Reshaping a helical minibinder for a Pseudomonas autoinducer binding protein

The starting design is a 63-residue minibinder whose two helices, joined by a loop, lie against an autoinducer binding domain-containing protein from Pseudomonas.

Target: MKCRTIEHWQRLSDLPAMLDALPDITNELGFRFHDFSFCSPGHHVESGNLPAGAPALIHAALELSAPHQQGSELPLFWTPEIFAATPDMWARAQAMGLTHGWVQPLHDGTARSSLALLRPDASVSAAELYEKAAIVIWVGKQLHRAAAQAGHGGSSV

Starting design: MLSANEKILAKFYKEERPDFPELLEKAVEDVEDEELKEELKETFDEFKEAVKELAEEYDKEEQ

Predicted structure:
Amino acid sequence: MKCRTIEHWQRLSDLPAMLDALPDITNELGFRFHDFSFCSPGHHVESGNLPAGAPALIHAALELSAPHQQGSELPLFWTPEIFAATPDMWARAQAMGLTHGWVQPLHDGTARSSLALLRPDASVSAAELYEKAAIVIWVGKQLHRAAAQAGHGGSSV
Amino acid sequence: MLSANEKILAKFYKEERPDFPELLEKAVEDVEDEELKEELKETFDEFKEAVKELAEEYDKEEQ
């Protein structure tokens, strides 16, 4: 599945349908695991195919990153350095197959979200980052917007 | 003072800068929807410019 998956996904307007199709986008981008997290006052979404306990490691990684605590929207690369002060957390991540990838954050007023894309093999090269970053950022923005709408609209369709 | 993650991004920018036209083309080559293609090109350029700022700061710290 190539960019045709992304173009079909673009037409979906509700968060549940978008999340159901996210595994296929994740695999097409060359990653095994994904996690989408959204937080705003009174509204939370957590969805992914990670092993139990793994979303907490992603949230900890963002909390340990000073630029991301200060609102950076640049990729947080998934490397052992994230957990230099807490090496047990990195060991747990590796035991789950969470060795390579990145976390793509987004901040929007009082709302924030992240899209994690992870895999057990193959590091992320500079070429892969630049080839895929726009798609990953765009996907994260669409999920963020849909999650924000679900919290504001509140109604079922 | 750049973080370790920011230094990685800066180094990646400097490594791939000669290839950005080709990488942009690869990022959108299979997209048929012109509106989506343009949105992806804009996003690529914004990301590239944000990392360019890090690369410039990285060079200053090397002084």

The binder's first helix runs past target residues L74 to F77 and A126 to Y130. Its loop sits by target C3 and E7, and its second helix follows the target from W138 back toward L74. All structures and binding changes here are computed, not measured. Each mutant is built on and compared with the template, the best design so far.

L23D/T43I is predicted to be neutral. Binder position 23 only grazes the target with either side chain. Isoleucine at 43 keeps threonine's contacts with target A134 and I137 and also reaches W138, but the pair brings no net gain, and the starting design remains the template.

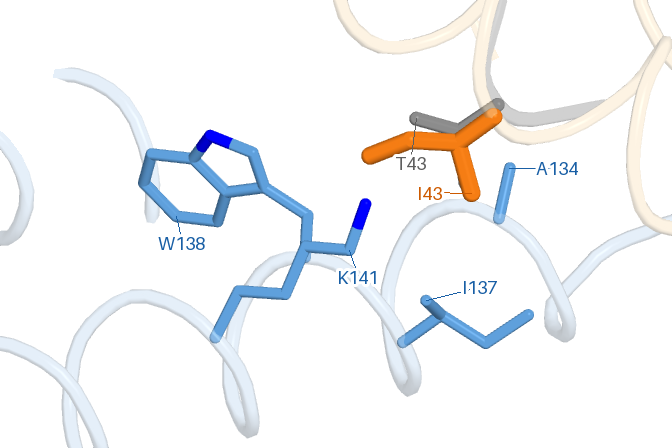
T43I beside target A134, I137 and W138, with the old side chain gray, the new one orange and target residues blue. Here and below, any dashes link polar atoms that lie close in one sampled model; the discussion ignores those that don't recur across predictions.

N5F/L54F is predicted to bind much more weakly. Binder N5 hydrogen-bonds to the target backbone at P75 and F77. Phenylalanine touches both residues but cannot make those bonds, and binder S3 and E6 lose target P67. F54 still meets target L74, so the lost bonds are the more visible explanation, though either mutation could contribute.

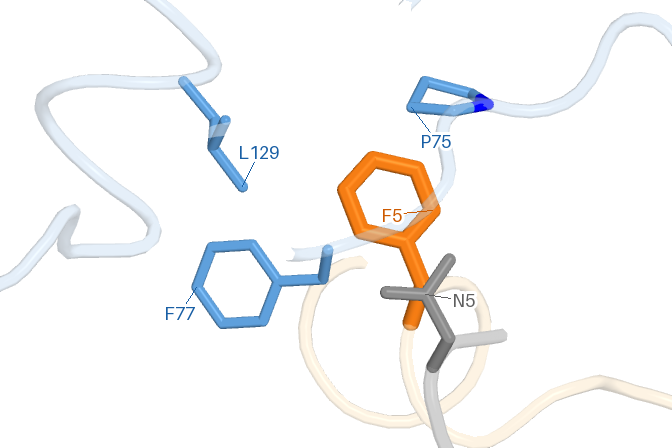
N5F near target P75, F77 and L129, with the old binder laid onto the new pose.

F12Y/V51T is expected to be a stronger binder. Tyrosine keeps the ring's contacts with target F77, S125, A126 and L129 and adds a hydrogen bond to the backbone of V124. Threonine, about the size of the valine it replaces, turns a glancing contact with target Y130 into a hydrogen bond. Both supply a hydroxyl with little change in shape, and either may account for the gain. This mutant becomes the template.

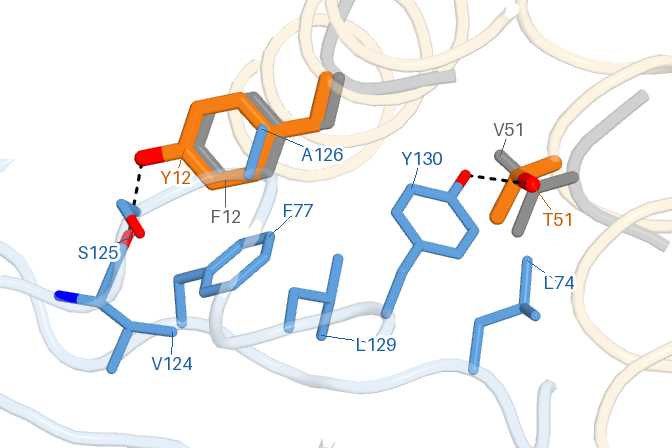
F12Y and V51T among target F77, V124, L129 and Y130.

I8R/T43I is predicted to bind more tightly. Arginine preserves the contact with target F77 while its charged tip forms a salt bridge with E81. I43 again reaches target W138, and binder K26 now meets target E131. Since T43I brought no gain alongside L23D, arginine is a tempting explanation, but neither mutation is tested alone. Both enter the template.

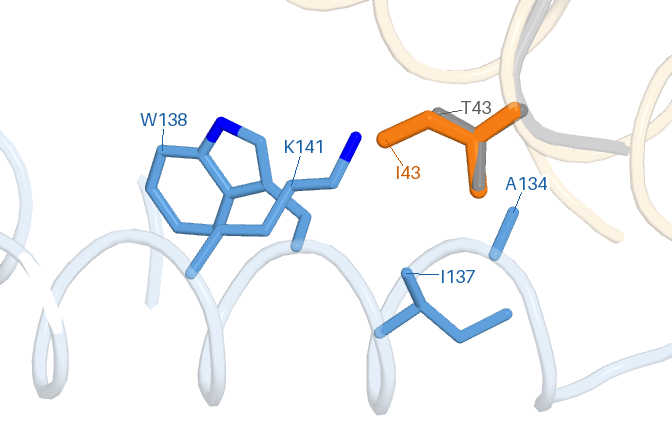
T43I against target A134, I137 and W138.

D30Y/L36F leaves predicted binding about the same. Y30 touches target C3 as aspartate did, and F36 adds target I6 and E7 to leucine's contacts with Q10 and W138. Meanwhile, binder E15 and E16 lose contacts, which may offset the addition. The template stays.

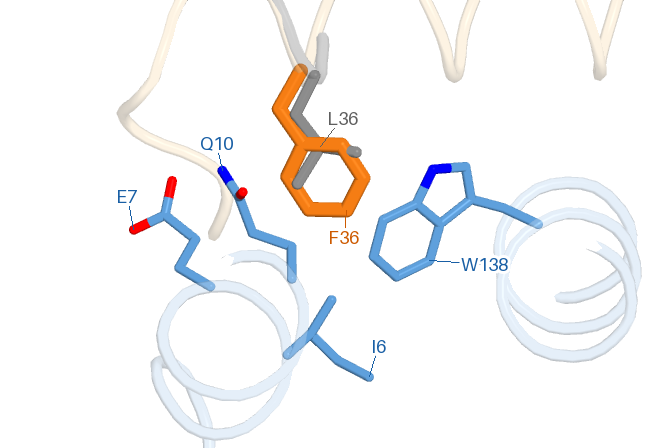
L36F beside target I6, E7, Q10 and W138.

E39Q/F47Y is disfavored by the calculation. Q39 keeps the hydrogen bond to target W138 but no longer rests against it. Y47 has the same neighbors as phenylalanine: target L74, P75, L129, Y130, A133 and I137. This pocket is largely nonpolar, and the new hydroxyl finds no hydrogen bond to the target, so burying it may be costly.

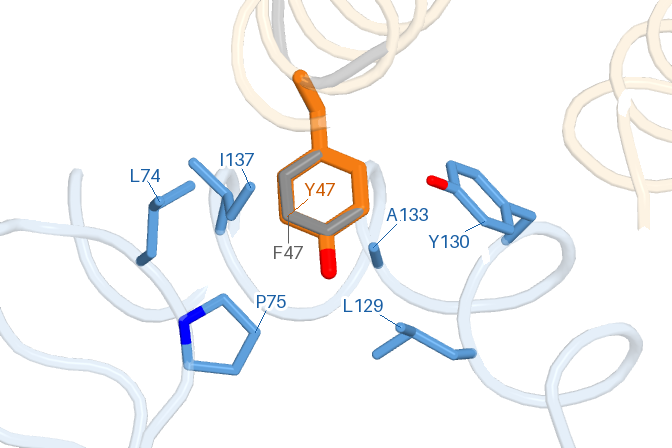
F47Y surrounded by target L74, P75, L129, Y130, A133 and I137.

F44V/L54W is a far poorer predicted binder. In the template, F44 lies against target Y130 and L54 against target L74. The mutant cannot be placed reliably, so its contacts offer no explanation. Both aromatic replacements at 54 accompany large losses, which hints at limited room, although each comes with another mutation.

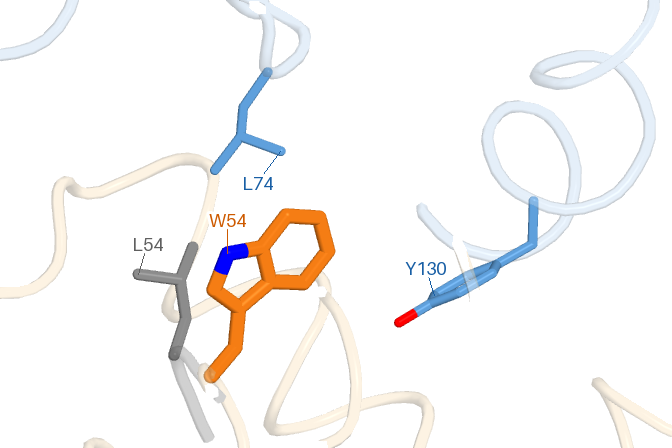
L54W near target L74 and Y130.

V31W/D33N makes little difference to predicted binding. Tryptophan extends from target C3 to I6 and E7, and N33 retains the backbone hydrogen bond to target E7. Elsewhere, binder F20 loses target Y130 and K26 loses target E131. The loop appears to accept a large ring without net benefit, and the template is unchanged.

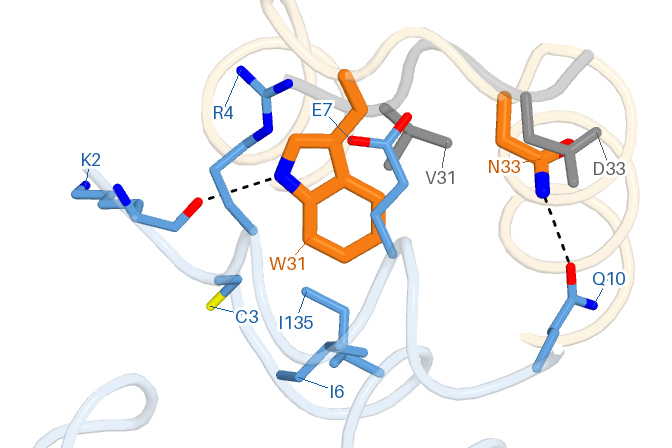
V31W and D33N beside target C3, I6 and E7.

R8M/I43W is predicted to be strongly deleterious. Methionine still touches target F77 but has no charge to pair with E81. Tryptophan keeps target I137 while trading A134 and W138 for A133 and K141, suggesting that it is too bulky for isoleucine's place. Either change could contribute to the loss.

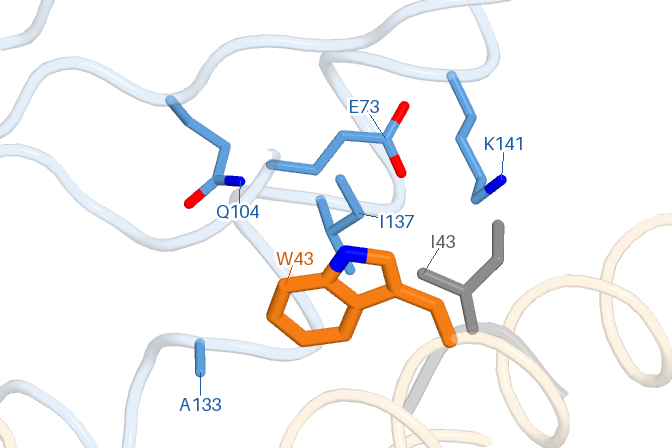
I43W near target A133, I137 and K141, with the old binder laid onto the new pose.

I43V/F47I is expected to be a much weaker binder. Valine falls short of target W138, and I47 loses target L74, P75, L129 and Y130. Binder Y12 also gives up its hydrogen bond. A new salt bridge from binder E46 to target K141 does not compensate. The smaller side chains probably leave the nonpolar center underfilled.

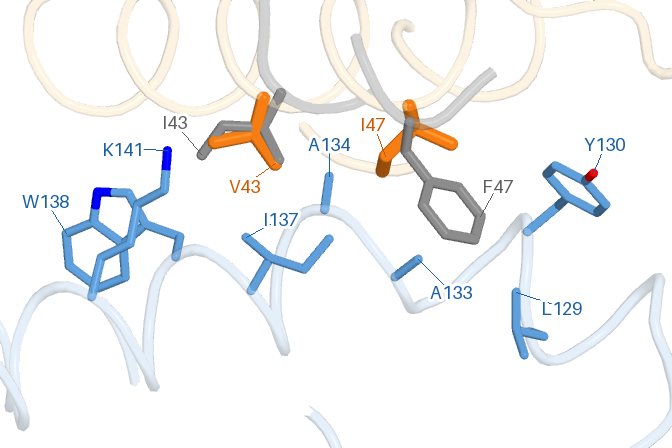
F47I and I43V near target L129, Y130, A134, I137 and W138.

L9F/T51I is predicted to bind more weakly. F9 keeps target L74, P75 and F77, reaches L129 and Y130, and gains a hydrogen bond to Y130 involving the backbone. I51 touches target Y130 but lacks threonine's hydroxyl to bond with it. That loss, or crowding by the ring, may outweigh the added contacts.

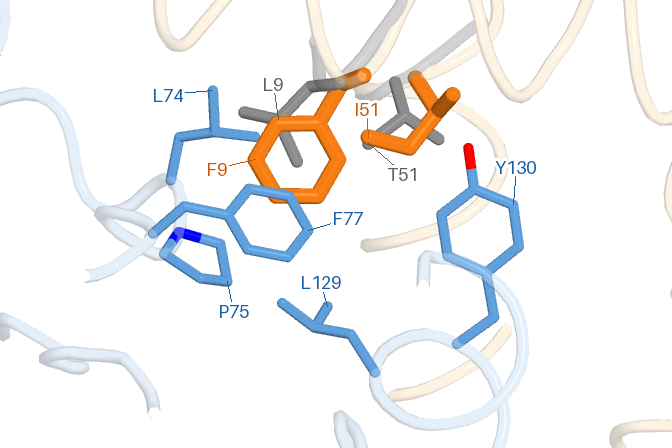
L9F and T51I among target L74, P75, F77, L129 and Y130.

L36R/E39P is heavily disfavored by the calculation, and no trustworthy complex emerges. Both original side chains lie against target W138, with E39 also hydrogen-bonding to it. Arginine puts a charge in place of a nonpolar residue, and proline tends to break helices. Either could plausibly disrupt this end of the second helix.

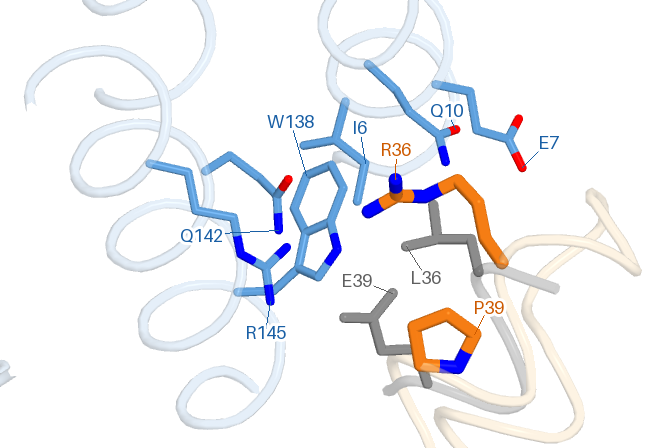
L36R and E39P near target Q10, W138 and Q142, with the mutant laid onto the earlier design's pose.

E6D/L9I is predicted to be neutral. The shorter aspartate only brushes target P67, while isoleucine holds target L74 and F77 but loses P75. These small, chemically similar replacements seem tolerated, but neither is carried forward.

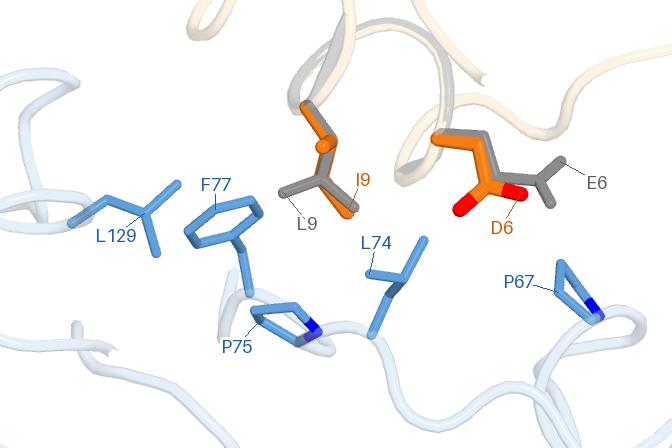
L9I and E6D near target P67, L74, P75 and F77.

L9P/D30E is predicted to bind far more weakly. E30 still meets target C3, whereas P9 retains only target F77, and binder N5 loses its hydrogen bond to target P75. Because position 30 accepted tyrosine earlier, the likelier cause is proline distorting the first helix.

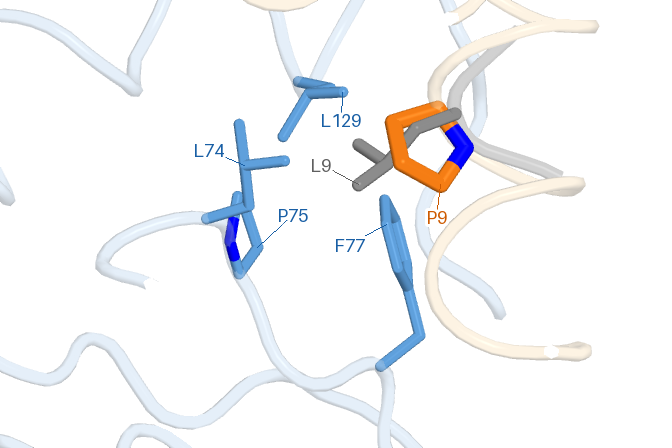
L9P beside target L74, P75 and F77.

E16I/E32S is expected to bind about as well as the template. I16 meets the same target residues as glutamate: A126, A127 and Y130. S32 removes a negative charge near target E7 and adds a hydrogen bond to it. That looks helpful, and the contacts do not explain why no gain follows. The template is retained.

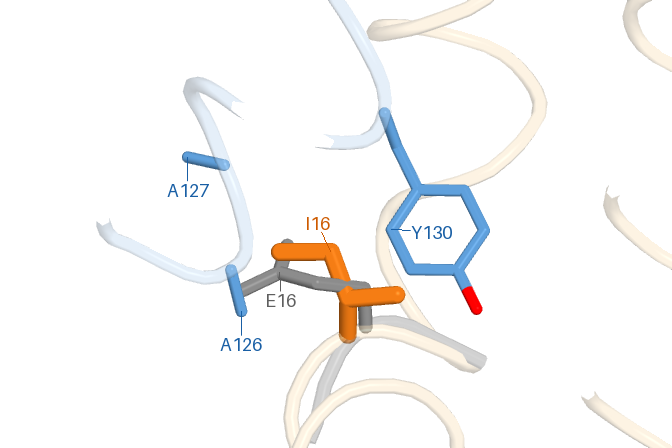
E16I against target A126, A127 and Y130.

R8F/K26F is a poorer predicted binder. The template's R8 and K26 form salt bridges with target E81 and E131, respectively. The phenylalanines touch those glutamates but cannot pair with their charges, and F26's new backbone hydrogen bond to target K2 does not make up the difference. Positive charge probably suits at least one of these sites.

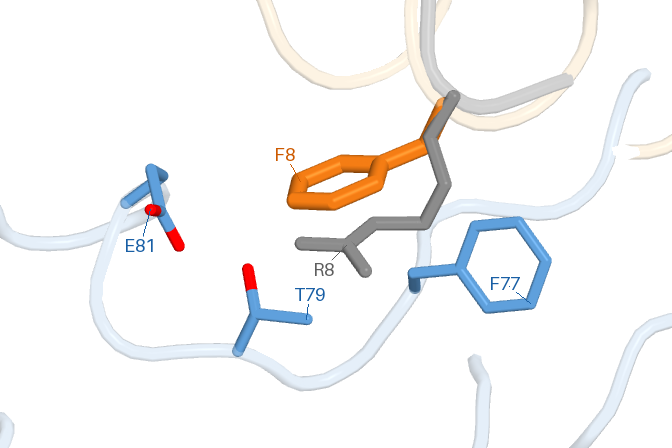
R8F beside target F77, T79 and E81.

Y13H/E39Q is predicted to be neutral. Position 13 only skims target Y130 with either ring, and Q39 again keeps the hydrogen bond to target W138. Glutamine's apparent tolerance here points to F47Y as the likelier cause of the earlier E39Q/F47Y loss. The template stays.

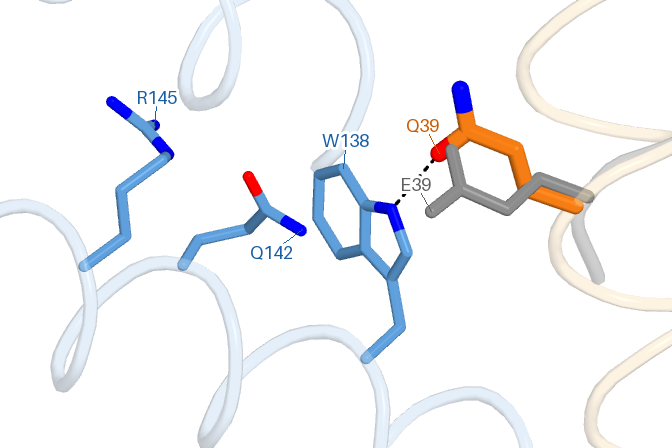
E39Q near target W138, Q142 and R145.

The best design overall is I8R/F12Y/T43I/V51T. It has a confidently modelled interface and is predicted to bind more tightly than the starting design.

Final design: MLSANEKRLAKYYKEERPDFPELLEKAVEDVEDEELKEELKEIFDEFKEATKELAEEYDKEEQ

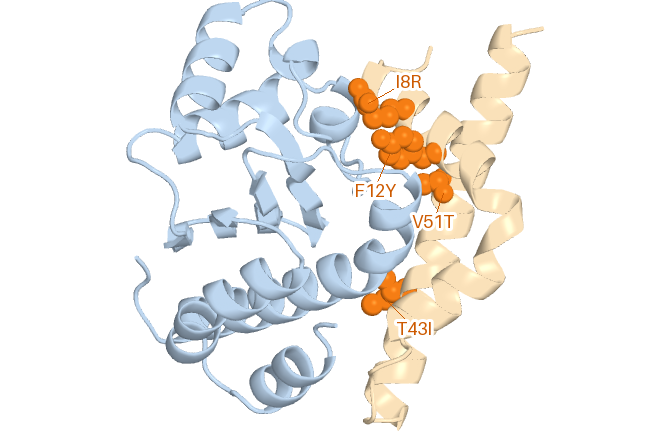
The final complex, with the target pale blue, the binder pale orange and side chains that differ from the start as orange spheres.

For this target, the predictions favor a closely fitted nonpolar center, although the paired mutations make individual preferences inferences. Phenylalanine at binder position 47 fills the pocket between target L74 and I137. Leucine or isoleucine at 9 covers target L74 and F77, and a medium-sized side chain such as I43 joins L36 and L40 around target W138. F44 and L54 are best left in place.

Around that center, the predictions favor polar groups with specific partners: binder N5 and Y12 for the target backbone, T51 for target Y130, glutamate or glutamine at 39 for target W138, and R8 and K26 for target E81 and E131. The loop tolerates variety, with no predicted reward. The calculations argue against helical prolines, bulky rings at 5, 43 or 54, shrinking F47 or giving it a hydroxyl, and trading paired polar groups for extra nonpolar contact.